Side-chain requirements of a nanobody directed at a DUF2237 domain-containing protein

The site on this DUF2237 domain-containing protein is largely helical and mixes nonpolar side chains with acidic and polar ones. A binder must cover the nonpolar surface while compensating any polar group that it cuts off from water.

Target sequence: MISFEHSNQSTPASKSPVGQPDRNVLGGTLAPCSLDPLTGFFRDGCCRSGPDDVGVHTVCAVMTKDFLIFTVAVGNDLVTPHPEWGFAGLVAGDHWCLCAARWLEAAQAGSAPPVILEATHERSLDVIPLALLKQNAFKQA

Starting nanobody (VHH): EVQLVESGGGLVQAGESLRLSCAASGSTFSFKLMGWYRQPPGKQREGVAAIGRDGGTGYAESVKGRFAISKANAKNTVYLQMNSLRPEDTAVYYCKVSEFMKTYWGQGTQVTVSS

This is the structural model for those sequences.
């Protein structure tokens, strides 16, 4: 059921590499994604990655009803709460650090959620073309 | 080229049921995602239900427990069983299929639920 790499590691969030700033996909300093819900591989609100983050949880996305329906249908249940893992489930409007491959999967199916580019780590570009991220950029009214 | 033919819409009273069908032609049945969307009067199109290639299903919260998506691979057809219909379910319902950055939409079928 739960296929995303949400805190399956028993190890506390490992420290980020010292001396290397985390950059977003636009070349700027990585902005926070969300503290409520508390997101990120390191559970620090930022879509940072490290050697142990096999899921590459680097895409800061704004949850939509369409994406949540889609991703459950393909085996990535982000809706069901799992209090035993500290996961409350997501609702539309929540910001969340998605596995890059899961975001790409949604984009290929026409169900990608909007992306906050400033909060999306440059490592996402190892999986997702920048143009595709920009086409799905979140626009605040 | 994929073509989608929707059917099963109509006018019903609240509490009644309808079954929508969407038949896909022009391709083999192996789409990554098939789903139903709806556009209520004066509102944006919204997702209703989706079914993946392996049969997993997802639903909008407002329809969970009332609607059921299914498919018949031999007929290249996806279905939406809509039970306990409410006036707020009134919308044009669209079938969608997706594969590799290609998304195909049906022309829509009207569902009207009177109180």
């Amino acid at each position: 059921m739960i296929s995303f790499e949400h805190s399956n590691q028993s190890t506390p969030a490992s420290k980020s590499p010292v001396g290397q700033p985390d950059r977003n996909v636009l070349g700027g300093t990585l902005a926070p994604c969300s503290l409520d819900p508390l997101t990120g591989f390191f559970r620090d609100g930022c879509c940072r990655s490290g050697p142990d983050d096999v899921g590459v949880h680097t895409v800061c996305a704004v949850m939509t009803k369409d994406f949540l329906i889609f991703t459950v249908a393909v085996g990535n249940d982000l809706v069901t709460p799992h209090p035993e893992w500290g996961f409350a489930g997501l609702v539309a409007g929540d910001h969340w650090c998605l596995c890059a491959a899961r975001w790409l999967e949604a984009a290929q199916a026409g169900s990608a959620p909007p992306v906050i580019l400033e909060a999306t780590h440059e490592r996402s570009l190892d999986v997702i073309p920048l143009a595709l991220l920009k086409q799905n950029a979140f626009k605040q009214a | 080229e994929v073509q989608l033919v929707e059917s099963g819409g109509g006018l019903v009273q609240a509490g009644e049921s309808l079954r929508l069908s969407c038949a896909a032609s022009g391709s083999t049945f192996s789409f990554k995602l098939m789903g139903w969307y709806r556009q209520p009067p004066g509102k944006q199109r919204e997702g209703v239900a989706a079914i993946g290639r392996d049969g997993g299903t997802g639903y909008a919260e407002s329809v969970k427990g009332r609607f059921a998506i299914s498919k018949a691979n031999a007929k290249n057809t996806v279905y939406l069983q809509m039970n306990s219909l409410r006036p707020e379910d009134t919308a044009v319902y669209y079938c969608k299929v997706s594969e590799f950055m290609k998304t195909y939409w049906g022309q829509g079928t009207q569902v009207t639920v009177s109180s």

Binding has not been measured, and all structures and outcomes here come from a model that predicts structure. Residues are numbered sequentially along each chain, without an antibody scheme. Mutations are always in the binder, and each mutant is compared with the parent sequence, the best design up to that point.

1. S98A replaces a CDR3 serine that rests against target A109 and hydrogen-bonds to its backbone. The mutant ranks better and becomes the parent sequence. Alanine keeps the packing without the bond, suggesting that the hydroxyl does not repay the cost of its burial.

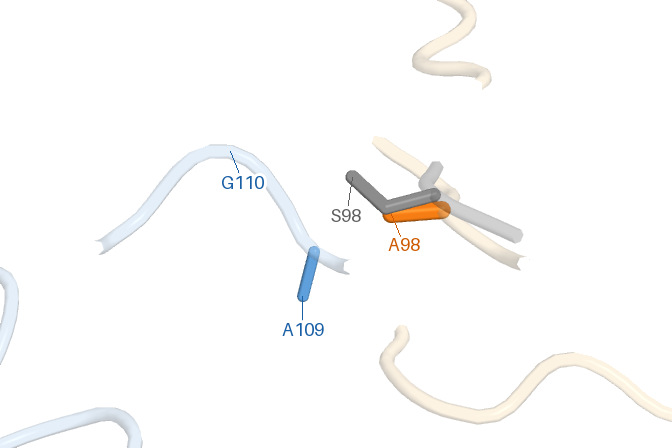
S98A beside target A109 and G110, with the old side chain gray, the new one orange and target residues blue. These views use one predicted model apiece and draw its polar contacts as dashes; the text follows the consensus of the predictions, so the two can differ.

2. G52F puts an aromatic ring on a CDR2 glycine that grazes target A73 and V74. It ranks far worse and is discarded. No reliable binding pose emerges, probably because the ring has no room against the helix.

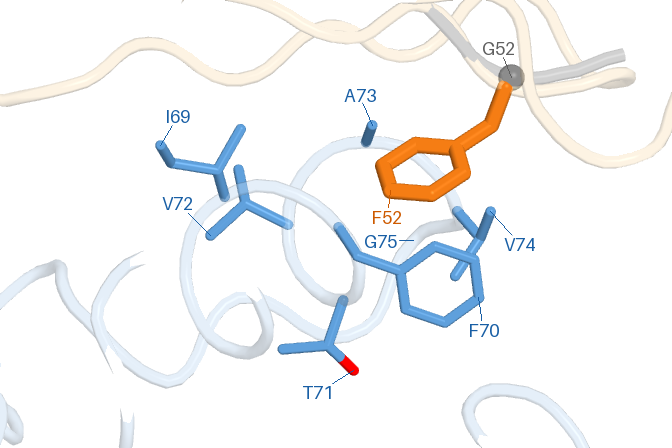
G52F, laid onto the parent's pose, with target residues I69 through G75.

3. G56I alters another CDR2 glycine, which lightly touches target A73. The ranking is worse, and the parent sequence stands. Isoleucine packs against A73, but binder L33 loses its contact with target A109, so the added bulk may shift the nanobody.

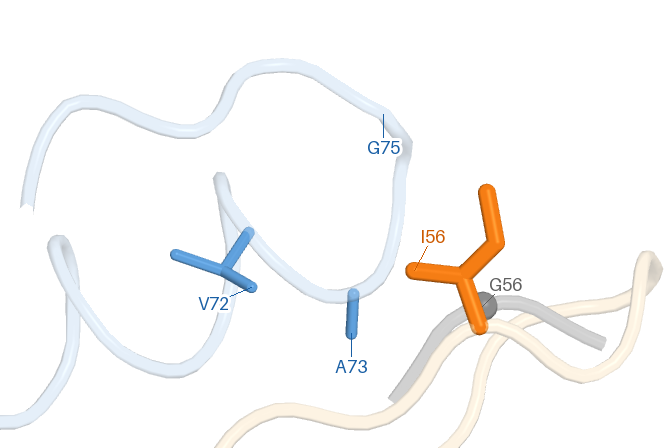
G56I near target V72, A73 and G75.

4. G58D and E99D change a CDR2 glycine skirting target I69, V72 and A73 and a CDR3 glutamate brushing target Q108. Together they rank far worse and are dropped. The complex is no longer predicted with confidence. A carboxylate beside nonpolar residues is a plausible cause, although neither mutation is isolated.

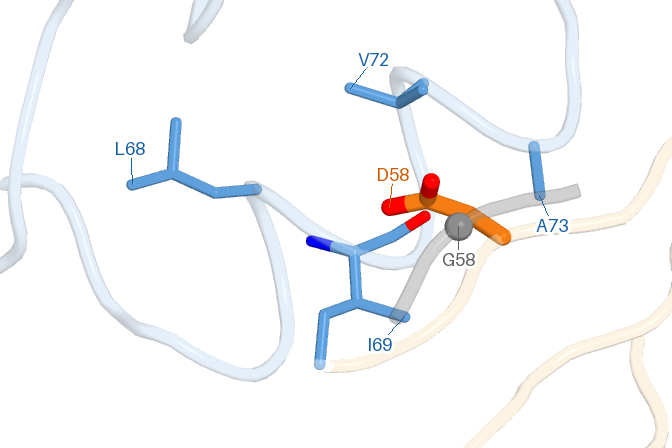
G58D with target L68, I69, V72 and A73.

5. G56S adds a small polar side chain where glycine just reaches target A73. This mutant ranks far worse, so glycine stays. The pose becomes uncertain. Since the larger isoleucine does less harm, size alone is no explanation: the loop may need glycine's flexibility, with nonpolar packing partly offsetting its loss.

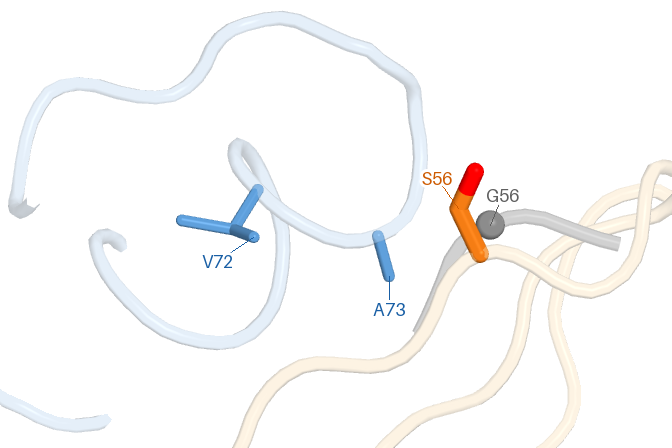
G56S beside target V72 and A73.

6. G56L replaces the same glycine near target A73, while M101L replaces a CDR3 methionine that packs against target Q108 and L132 and shares a backbone hydrogen bond with Q108. The pair ranks worse and is not kept. Binder L56 gains packing against A73, whereas L101 retains both Q108 interactions but loses L132. Leucine's shorter reach and the loss of glycine could each contribute.

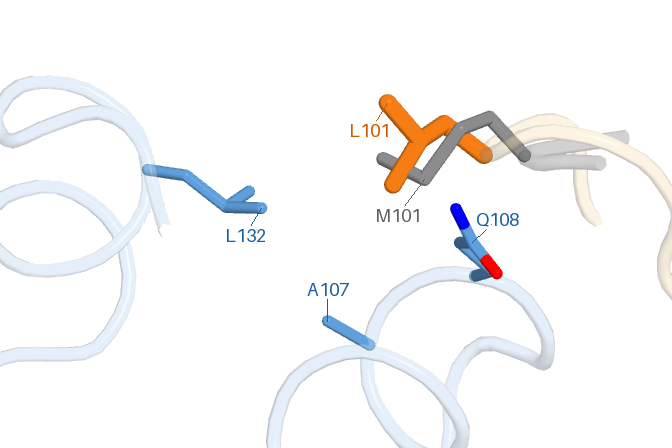
M101L with target A107, Q108 and L132.

7. L33Y enlarges a CDR1 leucine lying against target F70 and A109, and G52Q replaces the glycine bordering target A73 and V74. A far worse ranking leaves the parent sequence in place. There is no dependable pose to inspect, but either mutation could force a bulky polar group onto nonpolar surface.

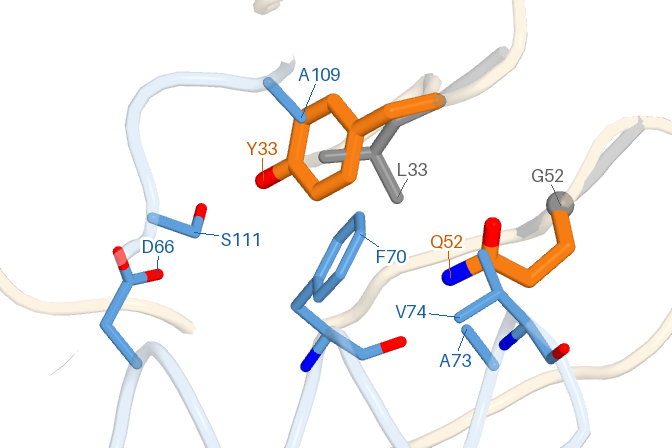
L33Y and G52Q, laid onto the parent's pose, with target D66, F70, A73, V74, A109 and S111.

8. G52Y and E99A alter two marginal contacts, the first with target A73 and V74 and the second with target Q108. The mutant ranks far worse and is set aside. It cannot be placed confidently. Tyrosine probably crowds the helix much as phenylalanine would, though E99A may also matter.

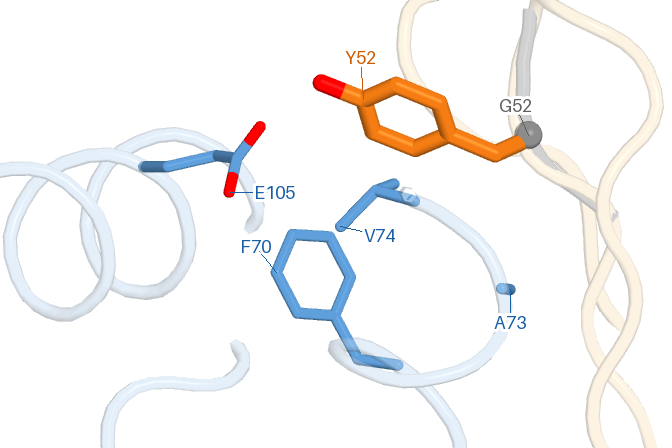
G52Y, laid onto the parent's pose, with target F70, A73, V74 and E105.

9. G58Q introduces a neutral amide where glycine skims target I69, V72 and A73. It ranks far worse, and glycine is retained. The pose is unreliable even without an added charge, which points to limited space or a backbone requirement for glycine.

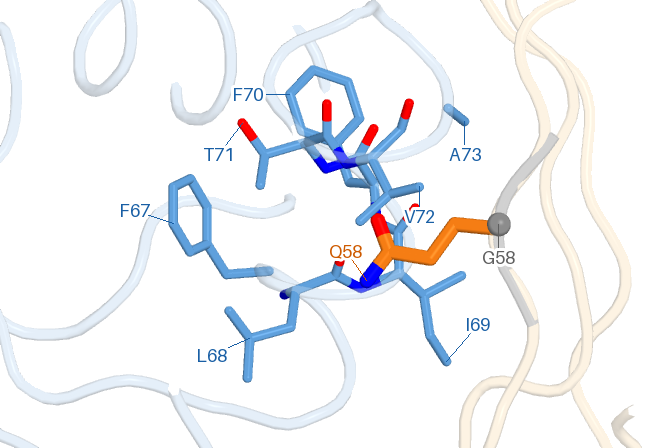
G58Q, laid onto the parent's pose, with target residues F67 through A73.

10. T57M lengthens a CDR2 residue in faint contact with target V72 and A73. The ranking is essentially unchanged, so threonine remains. Methionine touches the same residues just as lightly, suggesting that it points away from the helix. Binder L33 loses its packing against target A109, here without evident cost.

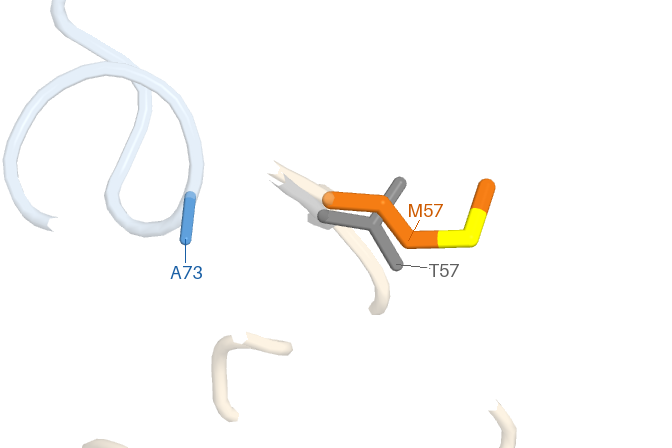
T57M beside target A73.

11. L33V shortens the leucine against target F70 and A109, and K96T replaces a CDR3 lysine that hydrogen-bonds to target S111 and the A109 backbone. The combination ranks far worse and is rejected. No confident complex results. Both shorter side chains may fall short of their partners, but their effects cannot be separated.

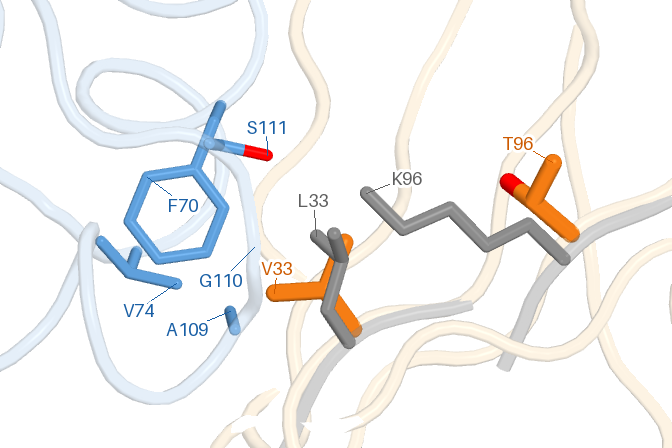
L33V and K96T with target F70, V74, A109, G110 and S111.

12. T57W and F100S change a threonine grazing target V72 and A73 and a CDR3 phenylalanine grazing target Q108. This mutant ranks worse, and neither mutation is carried forward. The new residues make the same slight contacts, which leaves the decline unexplained.

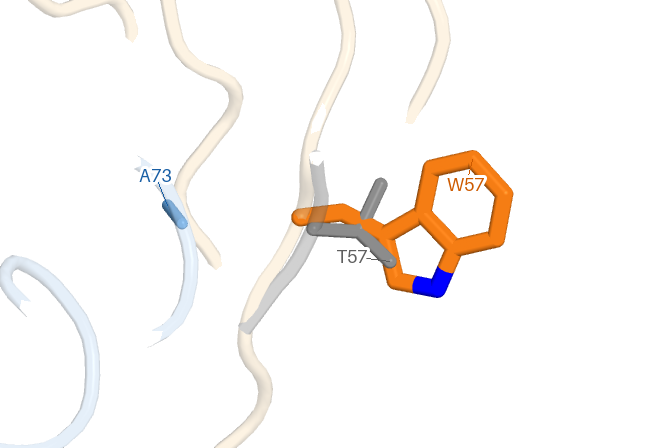
T57W beside target A73.

13. G52A adds a methyl group near target A73 and V74, while M101F replaces the methionine on target Q108 and L132. The pair ranks better and joins S98A in the parent sequence. Binder A52 now packs against V74, and F101 keeps methionine's contacts, including the backbone hydrogen bond, while adding target A107. Both plausibly bury more nonpolar surface, though neither can be credited alone.

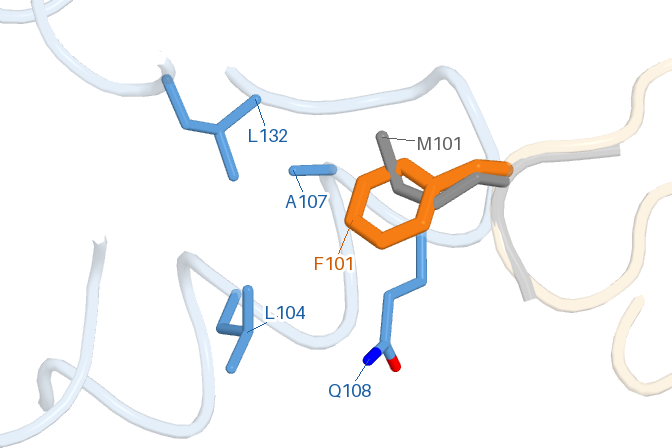
M101F with target L104, A107, Q108 and L132.

14. L33W enlarges the leucine on target F70 and A109, and F101G removes the ring covering target A107, Q108 and L132. The result ranks far worse, leaving the parent sequence unchanged. Tryptophan keeps leucine's partners and binder K96 gains a hydrogen bond to the target G110 backbone, but G101 merely brushes Q108. Losing the packing and backbone bond at binder position 101 is the likelier cause, although tryptophan's bulk may contribute.

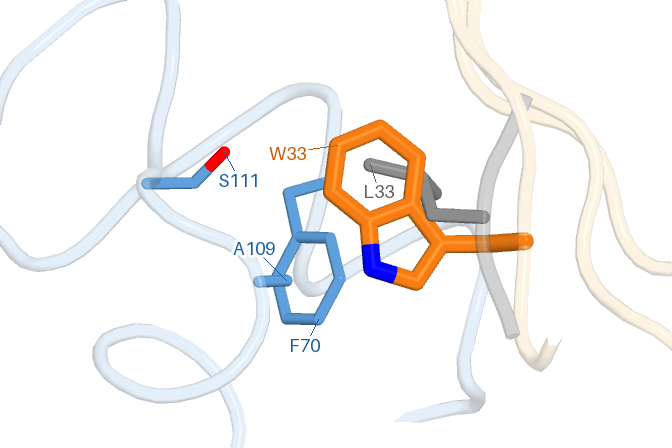
L33W with target F70, A109 and S111.

15. K32Q replaces a CDR1 lysine that packs against target E105 and forms a salt bridge with it, and T103V replaces a CDR3 threonine at the edge of target A109 and G110. The mutant ranks better, and both mutations are carried forward. Glutamine hydrogen-bonds to the E105 backbone and packs against A109, while valine remains peripheral. These contacts may be worth more than a salt bridge competing with water, but T103V could share the credit.

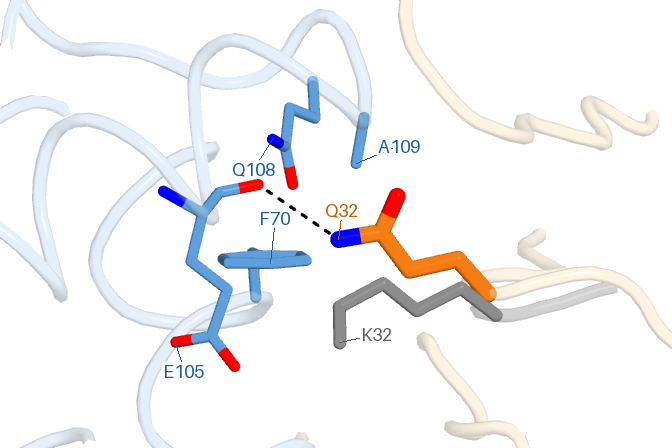
K32Q with target F70, E105, Q108 and A109.

16. G58I places a branched hydrocarbon on the glycine that skirts target I69, V72 and A73. Its ranking is far worse, and it is discarded. The pose is again uncertain. Charged, polar and nonpolar replacements have now fared alike, favoring an explanation based on space or backbone shape.

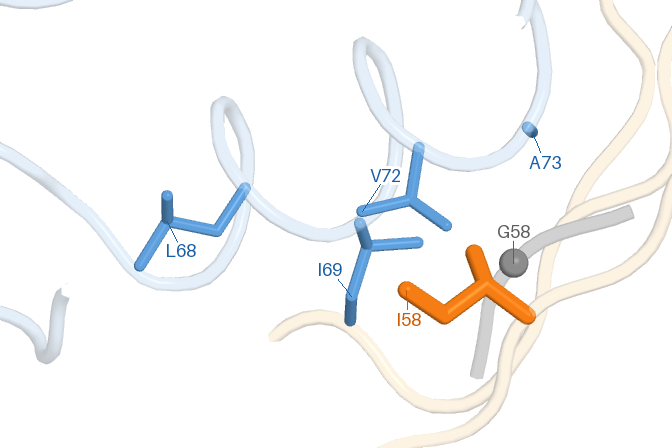
G58I with target L68, I69, V72 and A73.

17. A52V enlarges the alanine against target V74, and G56L replaces the glycine next to target A73. The mutant ranks far worse, so the parent sequence holds. No trustworthy pose is obtained. Valine may exceed the space that accommodates alanine, but G56L also appears in an earlier mutant that ranks worse.

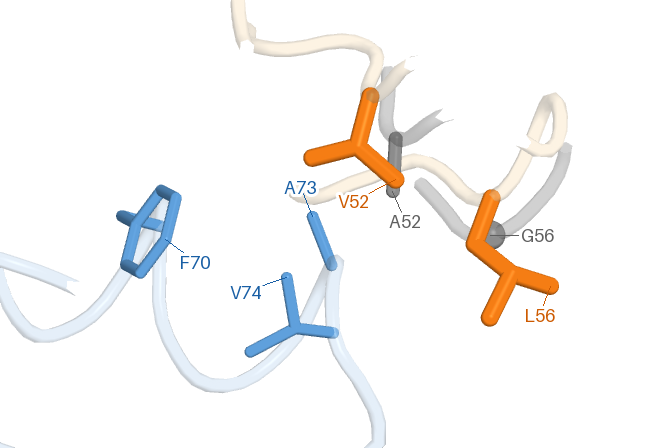
A52V and G56L with target F70, A73 and V74.

The best design overall is mutant 15, which carries K32Q, G52A, S98A, M101F and T103V. It ranks far better than the starting nanobody, and its interface is predicted with confidence.

Final sequence: EVQLVESGGGLVQAGESLRLSCAASGSTFSFQLMGWYRQPPGKQREGVAAIARDGGTGYAESVKGRFAISKANAKNTVYLQMNSLRPEDTAVYYCKVAEFFKVYWGQGTQVTVSS

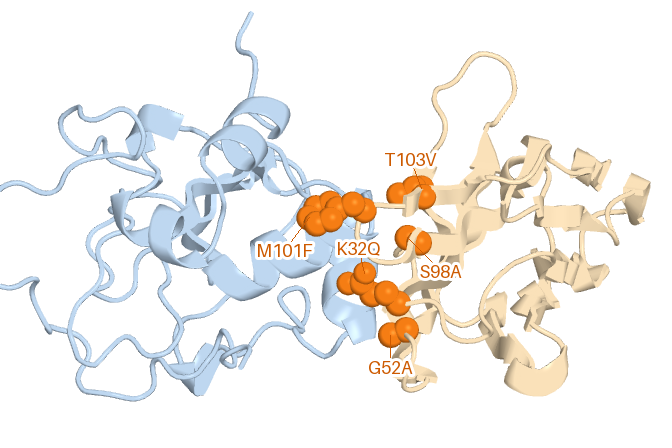
The final complex, with the target pale blue, the binder pale orange and side chains that differ from the start as orange spheres.

The predictions favor a binder that surrounds target A109 with modest side chains: leucine at 33, which also meets target F70, alanine at 98, and glutamine at 32, which also bonds to the target E105 backbone. Binder position 101 appears to suit a large nonpolar residue such as phenylalanine, spanning target A107, Q108 and L132, with binder F100 also against Q108. Polar anchors come from binder K96, which bonds to target S111 and the A109 and G110 backbones, and from the unmutated framework residue Y37, which bonds to target D66. The preferences at binder positions 32, 33, 96, 100 and 101 rest on paired mutations and are less certain.

Against the target helix from I69 to V74, the predictions favor very small CDR2 residues: alanine or glycine at 52, and glycine at 56 and 58, while 57 tolerates methionine. They disfavor anything larger than alanine at 52 and every replacement tried at 56 or 58, even those that add a contact. Shortening the side chains at 33, 96 or 101 also accompanies worse rankings.